Substitutions in a nanobody designed against an archaeal RelE toxin

The target was a protein annotated as the addiction module toxin RelE, from an unclassified member of the Nitrosopumilales, and the sequence used may cover just one domain. The binder was a nanobody of 115 residues. All of the structures and binding effects below were predicted by computer, and none was measured at the bench.

Target sequence: MRIPVNGTPEFAELYQSLSKNDKLYKELDALLEALAENPQLGDLISFEKIPRSLEKKYPDLDNLLRAEVNRNWRLLYTLVGWPENKTVYVLMAMPHKEYDQLFGY

Starting nanobody: EVQLVESGGGLVQAGESLRLSCAASGSDGEFHYQGWYRQPPGKQREGVAAILGSSVKAYAESVKGRFAISKANAKNTVYLQMNSLRPEDTAVYYCKVKDDLGDYWGQGTQVTVSS

Structure prediction before any mutation:
């Protein structure tokens, strides 16, 4: 069963910056298709680990998941309207170093 | 050589709807980005809505739930349905598409929403 996948303007900027011949584009596109089929394939991030900067940026955020695009890139998303009106909402994708800085690792 | 023709703008009252169209010509391939930007008076151009690849849609927070982006691949056309328009939606709206060869912009269409 396919689930709608939507994105933020930030995610759209990243996506439009890529050539469809880039390996990152292909891997990202494949992950987005996988999320449409299985929205819970990512890892749930516990409440205490959600950075305040994300909570300020997305004040209605009540869950946060991460998935790996590849070894070097992470995708952050949230599940909206669960369980009745399920939607995957992609917040951002970033290199793992930026992810580590965001989460304080 | 890709050329974009925008249409559907105009003057409407708050609460009304408009549908923008952006028809592309001169391309044999698919676009991996199709979207709309707008430039309100005295402000910087900002992203409004986009279709990413085949089906992923993105919206600016200010238009979520009111605007809907769609495309008709057979016509090489992207649409922006704008419902529940507000005076702050007043702007020049620009179509943008991207393929492997480059970015392409429309000339812009004025949308004016009076209170």
């Amino acid at each position: 069963m396919r689930i709608p996948v939507n994105g933020t303007p930030e995610f759209a900027e990243l996506y439009q910056s890529l050539s469809k011949n880039d390996k990152l584009y292909k891997e990202l596109d494949a992950l987005l298709e996988a999320l449409a089929e299985n929205p819970q394939l990512g890892d749930l991030i516990s409440f205490e680990k959600i950075p305040r900067s994300l909570e300020k940026k997305y004040p209605d955020l009540d869950n946060l998941l991460r998935a790996e695009v590849n070894r070097n890139w992470r995708l952050l998303y949230t599940l909206v309207g669960w369980p009745e009106n399920k939607t995957v909402y992609v917040l951002m994708a970033m290199p793992h170093k930026e992810y580590d800085q965001l989460f304080g690792y | 050589e890709v050329q974009l023709v925008e249409s559907g703008g105009g003057l409407v009252q708050a609460g009304e709807s408009l549908r923008l169209s952006c028809a592309a010509s001169g391309s044999d391939g698919e676009f991996h980005y199709q979207g709309w930007y707008r430039q309100p008076p005295g402000k910087q151009r900002e992203g409004v809505a986009a279709i990413l690849g085949s089906s992923v849609k993105a919206y600016a927070e200010s238009v979520k739930g009111r605007f809907a982006i769609s495309k008709a691949n057979a016509k090489n056309t992207v649409y922006l349905q704008m419902n529940s328009l507000r005076p702050e939606d007043t702007a020049v709206y620009y179509c943008k598409v991207k393929d492997d060869l480059g970015d392409y912009w429309g000339q812009g269409t004025q949308v004016t929403v009076s209170s």

The site lay near the target's N terminus. It took in a strand (V5, N6, G7), a helix (P9, F11, A12, Y15, Q16), the following loop (L18 to N21), and further helical residues (Y25, L32, E33), with Y89 on another strand. The nanobody's CDR2 lay along the first strand and helix, while CDR1 and CDR3 met Q16 and the loop. Residues are numbered sequentially along each chain, without an antibody numbering scheme. Each mutant was compared with the baseline, meaning the best design up to that point.

The first mutant was G53P in CDR2, where the glycine only grazed the target's Y15 and Y25. Per the model, G53P probably lowered affinity. The mutant could not be placed on the target with confidence, leaving no new contacts to inspect. Glycine takes up little room and allows backbone angles that other residues resist, so the loop may have needed either property. The baseline was kept.

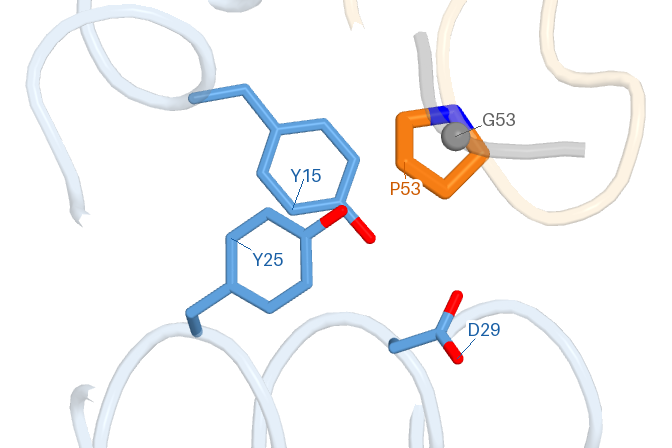
G53P near the target's Y15, Y25 and D29, with the old side chain in gray, the new one in orange and target residues in blue. Throughout, dashed lines are the polar contacts of just the one model drawn; the text goes by what most predictions agree on, which may be fewer bonds.

Y33K replaced a CDR1 tyrosine that rested against the target's Q16. The predicted binding call was a loss, and the tyrosine stayed. No dependable binding geometry emerged for this mutant. An aromatic ring offers a broad, rigid face for a glutamine to lie on, and a flexible, charged lysine was probably a poor stand-in.

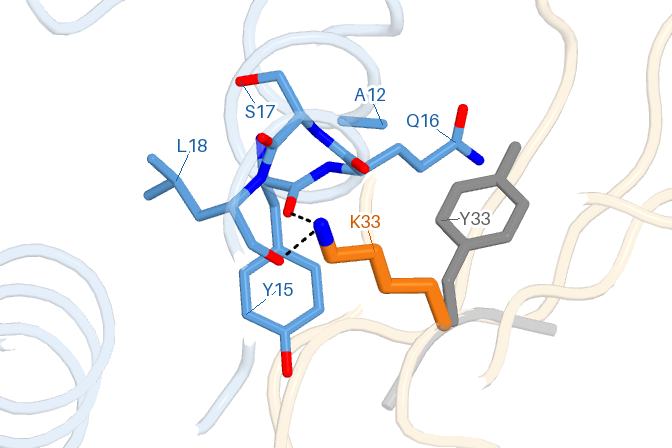
Y33K with the target's A12, Y15, Q16, S17 and L18.

Y33M put methionine in place of the same ring next to the target's Q16. This variant was expected to bind less tightly than the baseline and was dropped. Its position on the target was also uncertain. Methionine is uncharged and hydrophobic, which suggested that lysine's charge had not been the whole problem and that shape mattered here.

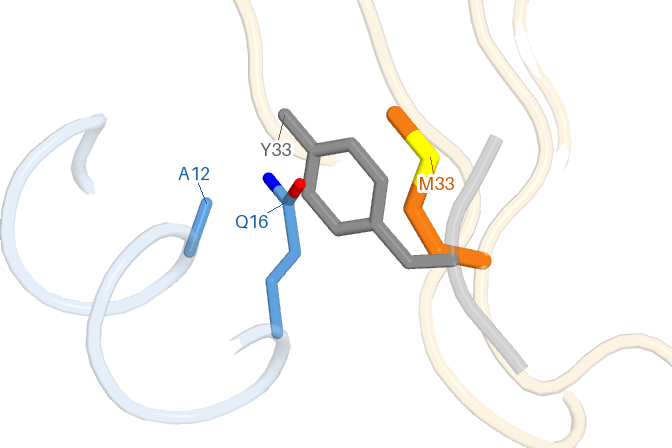
Y33M beside the target's A12 and Q16.

A58V enlarged a CDR2 alanine that sat against the target's G7. With it engineered in, the nanobody was predicted to be a tighter partner, and this became the baseline. The valine kept G7 and also reached the target's T8, P9 and A12. Its extra methyl groups probably filled spare room where the target's strand turns into the helix, burying more nonpolar surface.

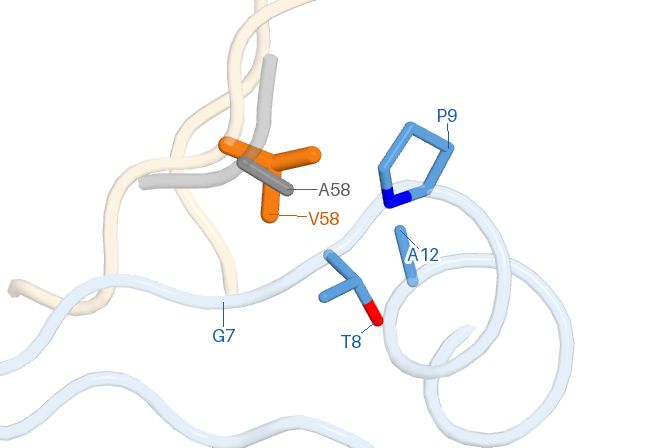
A58V with the target's G7, T8, P9 and A12.

V56I added a carbon to a CDR2 valine that was nestled against the target's V5, N6 and L32. Predicted binding went down sharply, so the valine was retained. Isoleucine touched the same residues, and the contacts alone did not explain the size of the drop. One possibility is that valine already filled the space and the longer branch strained the neighboring backbone pairing.

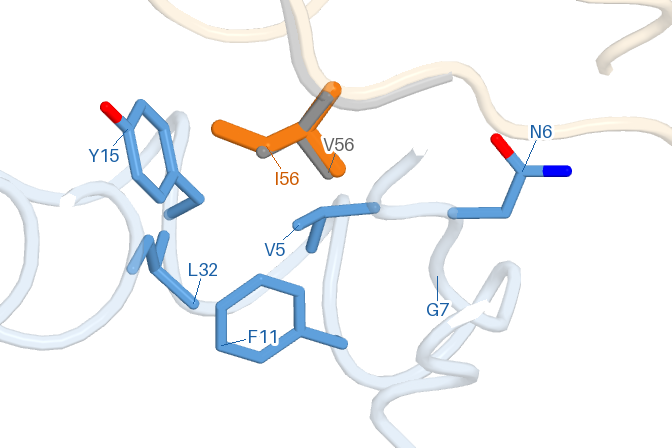
V56I among the target's V5, N6, G7, F11, Y15 and L32.

K57T changed a CDR2 lysine whose backbone, in the current baseline, hydrogen bonded to the backbone of the target's V5 and G7, much as strands pair in a sheet. The model indicated that K57T probably reduced affinity, and it was not kept. Threonine preserved the pairing and added a hydrogen bond to the target's N6, while the nanobody's S54 lost its bond to the target's E33. The cause was unclear, although a short, branched side chain may have shifted the loop. An extra hydrogen bond did not guarantee a better prediction.

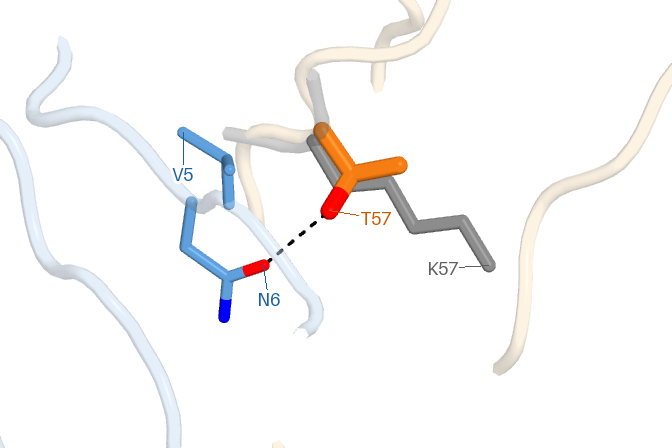
K57T alongside the target's V5 and N6.

K96R swapped one positive residue for another in CDR3, where the lysine hydrogen bonded to the target's Q16. The computed call was a loss of binding, leaving the baseline as it was. Arginine still bonded to Q16, so no missing contact accounted for this. Its bulkier, flat head may have fitted less well around a glutamine already flanked by the nanobody's Y33 and K98.

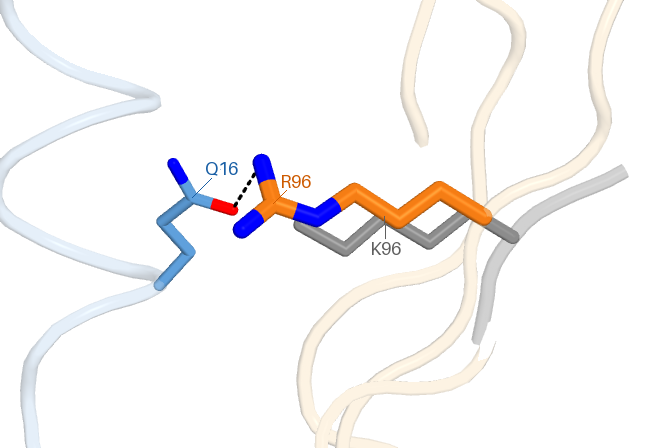
K96R and the target's Q16.

Y33F removed only the hydroxyl from the tyrosine lying against the target's Q16. The variant was expected to bind about as well as the baseline, which kept its tyrosine. Phenylalanine leaned on Q16 too. Taken with the lysine and methionine mutants, this suggested that the aromatic ring did the work and the hydroxyl added little.

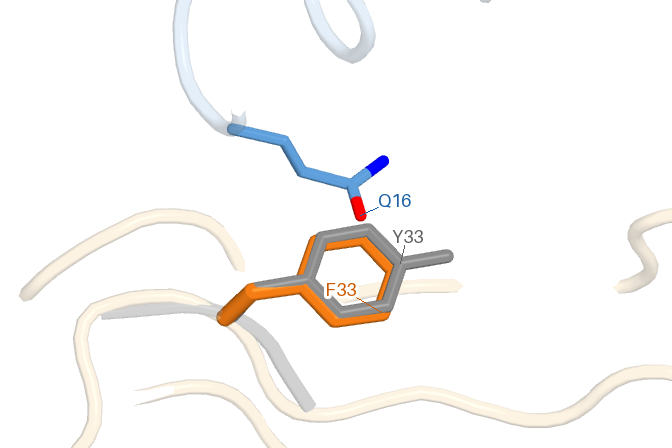
Y33F next to the target's Q16.

S54K replaced a CDR2 serine that hydrogen bonded to the target's E33. In the prediction, the target found this nanobody a tighter partner, and S54K joined A58V in the baseline. Yet the lysine only brushed E33, and the nanobody's D100 lost its hydrogen bond to the target's N21. The direct contacts did not explain the gain. A positive charge near a glutamate can attract without forming a fixed salt bridge, which may have been the benefit.

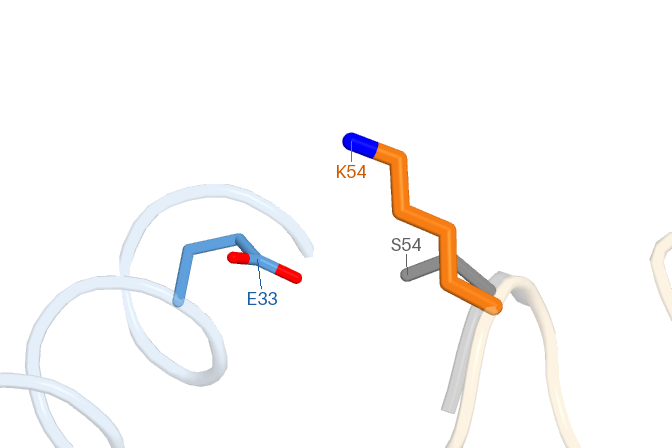
S54K near the target's E33.

G53D returned to the CDR2 glycine, which now made only a glancing contact with the target's Y15. Modelled binding fell steeply, and the substitution was discarded. As with proline, no trustworthy complex was obtained. Aspartate would have brought both bulk and negative charge close to the target's D29, which could have made matters worse. The two mutants together pointed to a need for glycine's small size or backbone freedom.

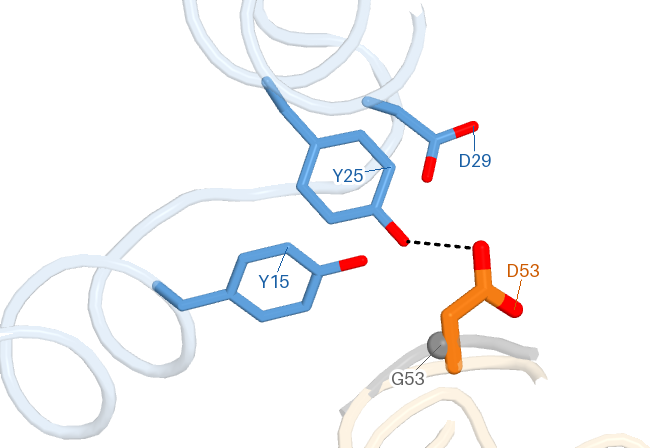
G53D with the target's Y15, Y25 and D29.

K57L put leucine at the position whose backbone paired with the target's V5 and G7. According to the model, it probably left affinity about the same, and the lysine stayed. Leucine held the backbone bond to G7 but not the one to V5. In this background, at least, the lysine's charge and the V5 bond appeared dispensable.

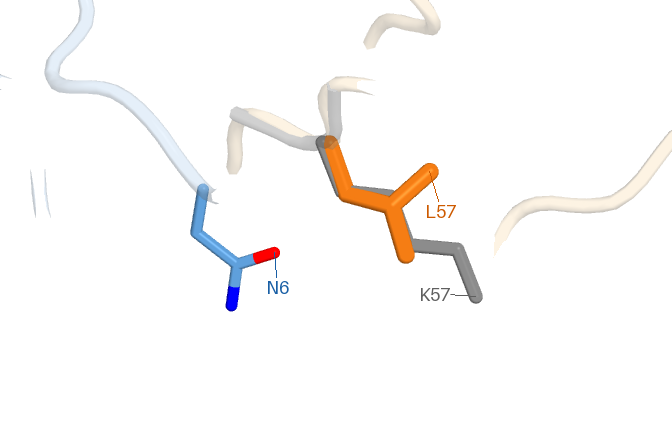
K57L beside the target's N6.

D99N neutralized a CDR3 aspartate that had no consistent contact with the target. The predicted call was essentially no change, and it was not carried forward. Asparagine found no lasting partner either. A similarly sized replacement away from the target presumably had little to gain or lose, even though the nanobody's K98 and D100 on either side were both in the interface.

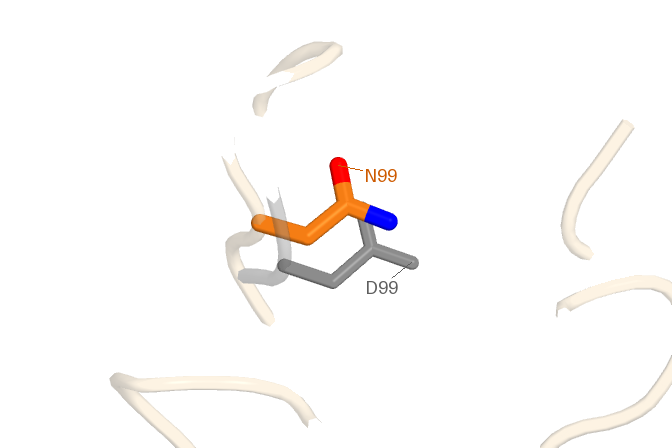
D99N, with no target residue close enough to be drawn.

L52Y replaced a CDR2 leucine that fitted against the target's F11, A12 and Y15. This variant was expected to bind far less tightly than the baseline, so the leucine remained. The model could not settle on a convincing complex. Those target residues form a hydrophobic patch on the helix, and a longer, rigid ring with a polar tip probably could not fit there without pushing the proteins apart.

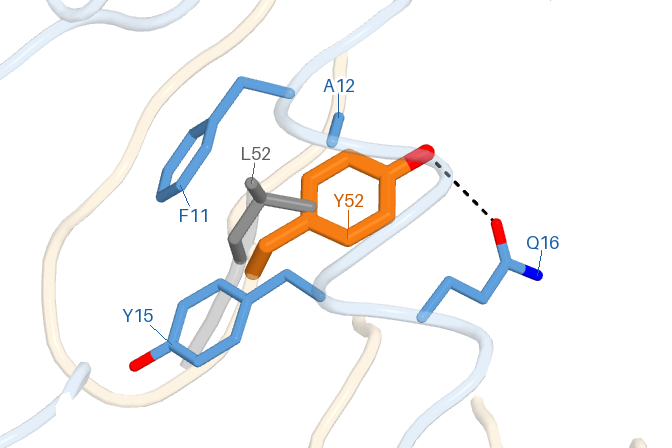
L52Y against the target's F11, A12, Y15 and Q16.

E30P changed a CDR1 glutamate that formed a salt bridge with the target's K20. With proline engineered in, the nanobody was computed to be a tighter partner, and the baseline became E30P+S54K+A58V. The salt bridge gave way to a hydrogen bond from the proline's backbone to K20. The nanobody's H32 also gained contact with the target's Q16 and left Y25, while its V58 let go of the target's T8. Exposed salt bridges often contribute little because water competes for both charges, and proline may have repaid the loss by holding CDR1 in a useful shape.

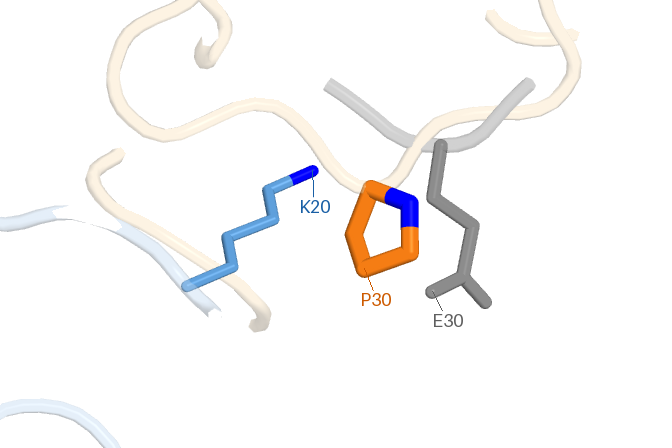
E30P and the target's K20.

K57L was then made in this new baseline, where the lysine's backbone still paired with the target's V5 and G7. This time predicted binding went down, and the lysine was kept. Leucine again held only the G7 bond, but there were distant changes too. The nanobody's P30 lost its bond to the target's K20, and its D100 no longer pressed against S19. Its H32 moved from the target's Q16 back to Y25, and its V58 regained T8. Leucine may have disturbed the seating that came with E30P, which would explain why a previously neutral substitution now carried a cost.

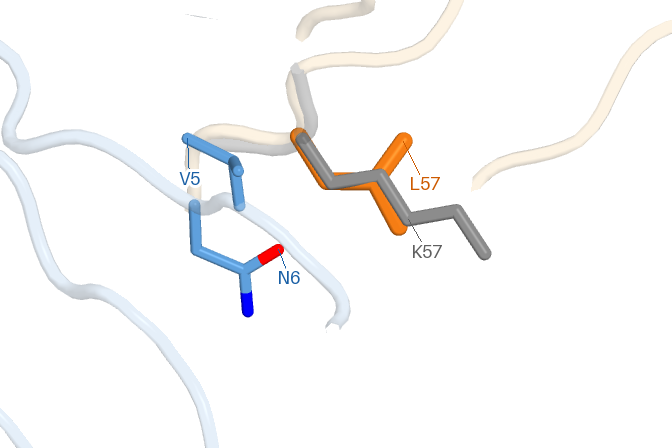
K57L with the target's V5 and N6.

K54N replaced the CDR2 lysine that lightly touched the target's E33. By the model's estimate, it probably weakened binding and was not adopted. Asparagine made similarly faint contact with E33. Once more the nanobody's H32 traded the target's Q16 for Y25, and its V58 picked up T8. Lysine had now outperformed both serine and asparagine, consistent with a benefit from its charge or reach, although the shift elsewhere could also have contributed.

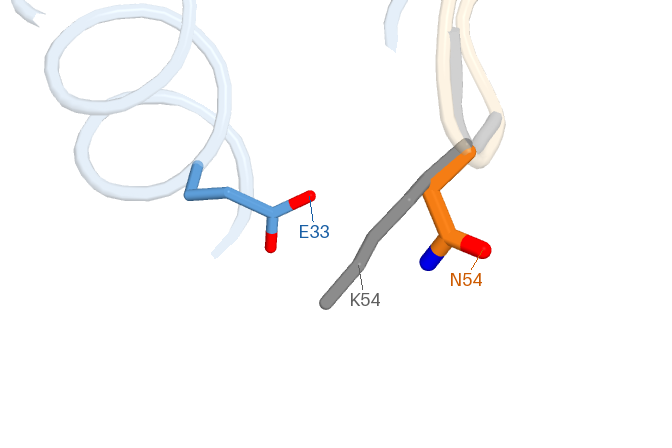
K54N near the target's E33.

The best design overall was E30P+S54K+A58V. It was predicted to bind far better than the starting nanobody, and its interface was modelled with confidence.

Final nanobody: EVQLVESGGGLVQAGESLRLSCAASGSDGPFHYQGWYRQPPGKQREGVAAILGKSVKVYAESVKGRFAISKANAKNTVYLQMNSLRPEDTAVYYCKVKDDLGDYWGQGTQVTVSS

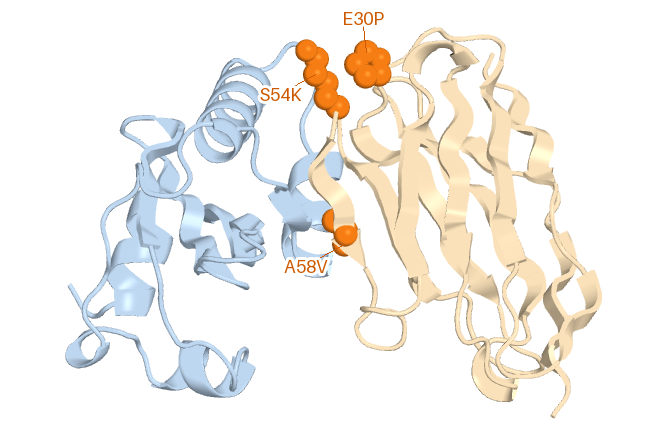
The whole final complex, with the target in pale blue, the nanobody in pale orange and the side chains that differ from the start as orange spheres.

For this target, the predictions favored a closely fitted CDR2. That meant leucine at nanobody position 52 against the target's F11, A12 and Y15, glycine at 53, valine at 56 against the target's V5 and N6, and valine at 58 over its G7, P9 and A12. Lysine was the best choice tried at 57, where the backbone paired with the target's strand, and at 54, near the target's E33.

Around the target's Q16, they favored an aromatic ring at nanobody position 33 and lysine over arginine at 96. Proline at 30 was preferred to a glutamate bridging to the target's K20. The nanobody's H32, K98 and D100 also held Q16 and the adjoining loop, and framework K64 bonded to the target's Y89, but these positions were never varied.

The changes to avoid, going by the predictions, were above all extra bulk at nanobody positions 52 and 56 and replacement of the glycine at 53, followed by loss of the ring at 33. Of the substitutions that simply enlarged a hydrophobic side chain, only A58V was favored, and there the larger residue reached new target surface.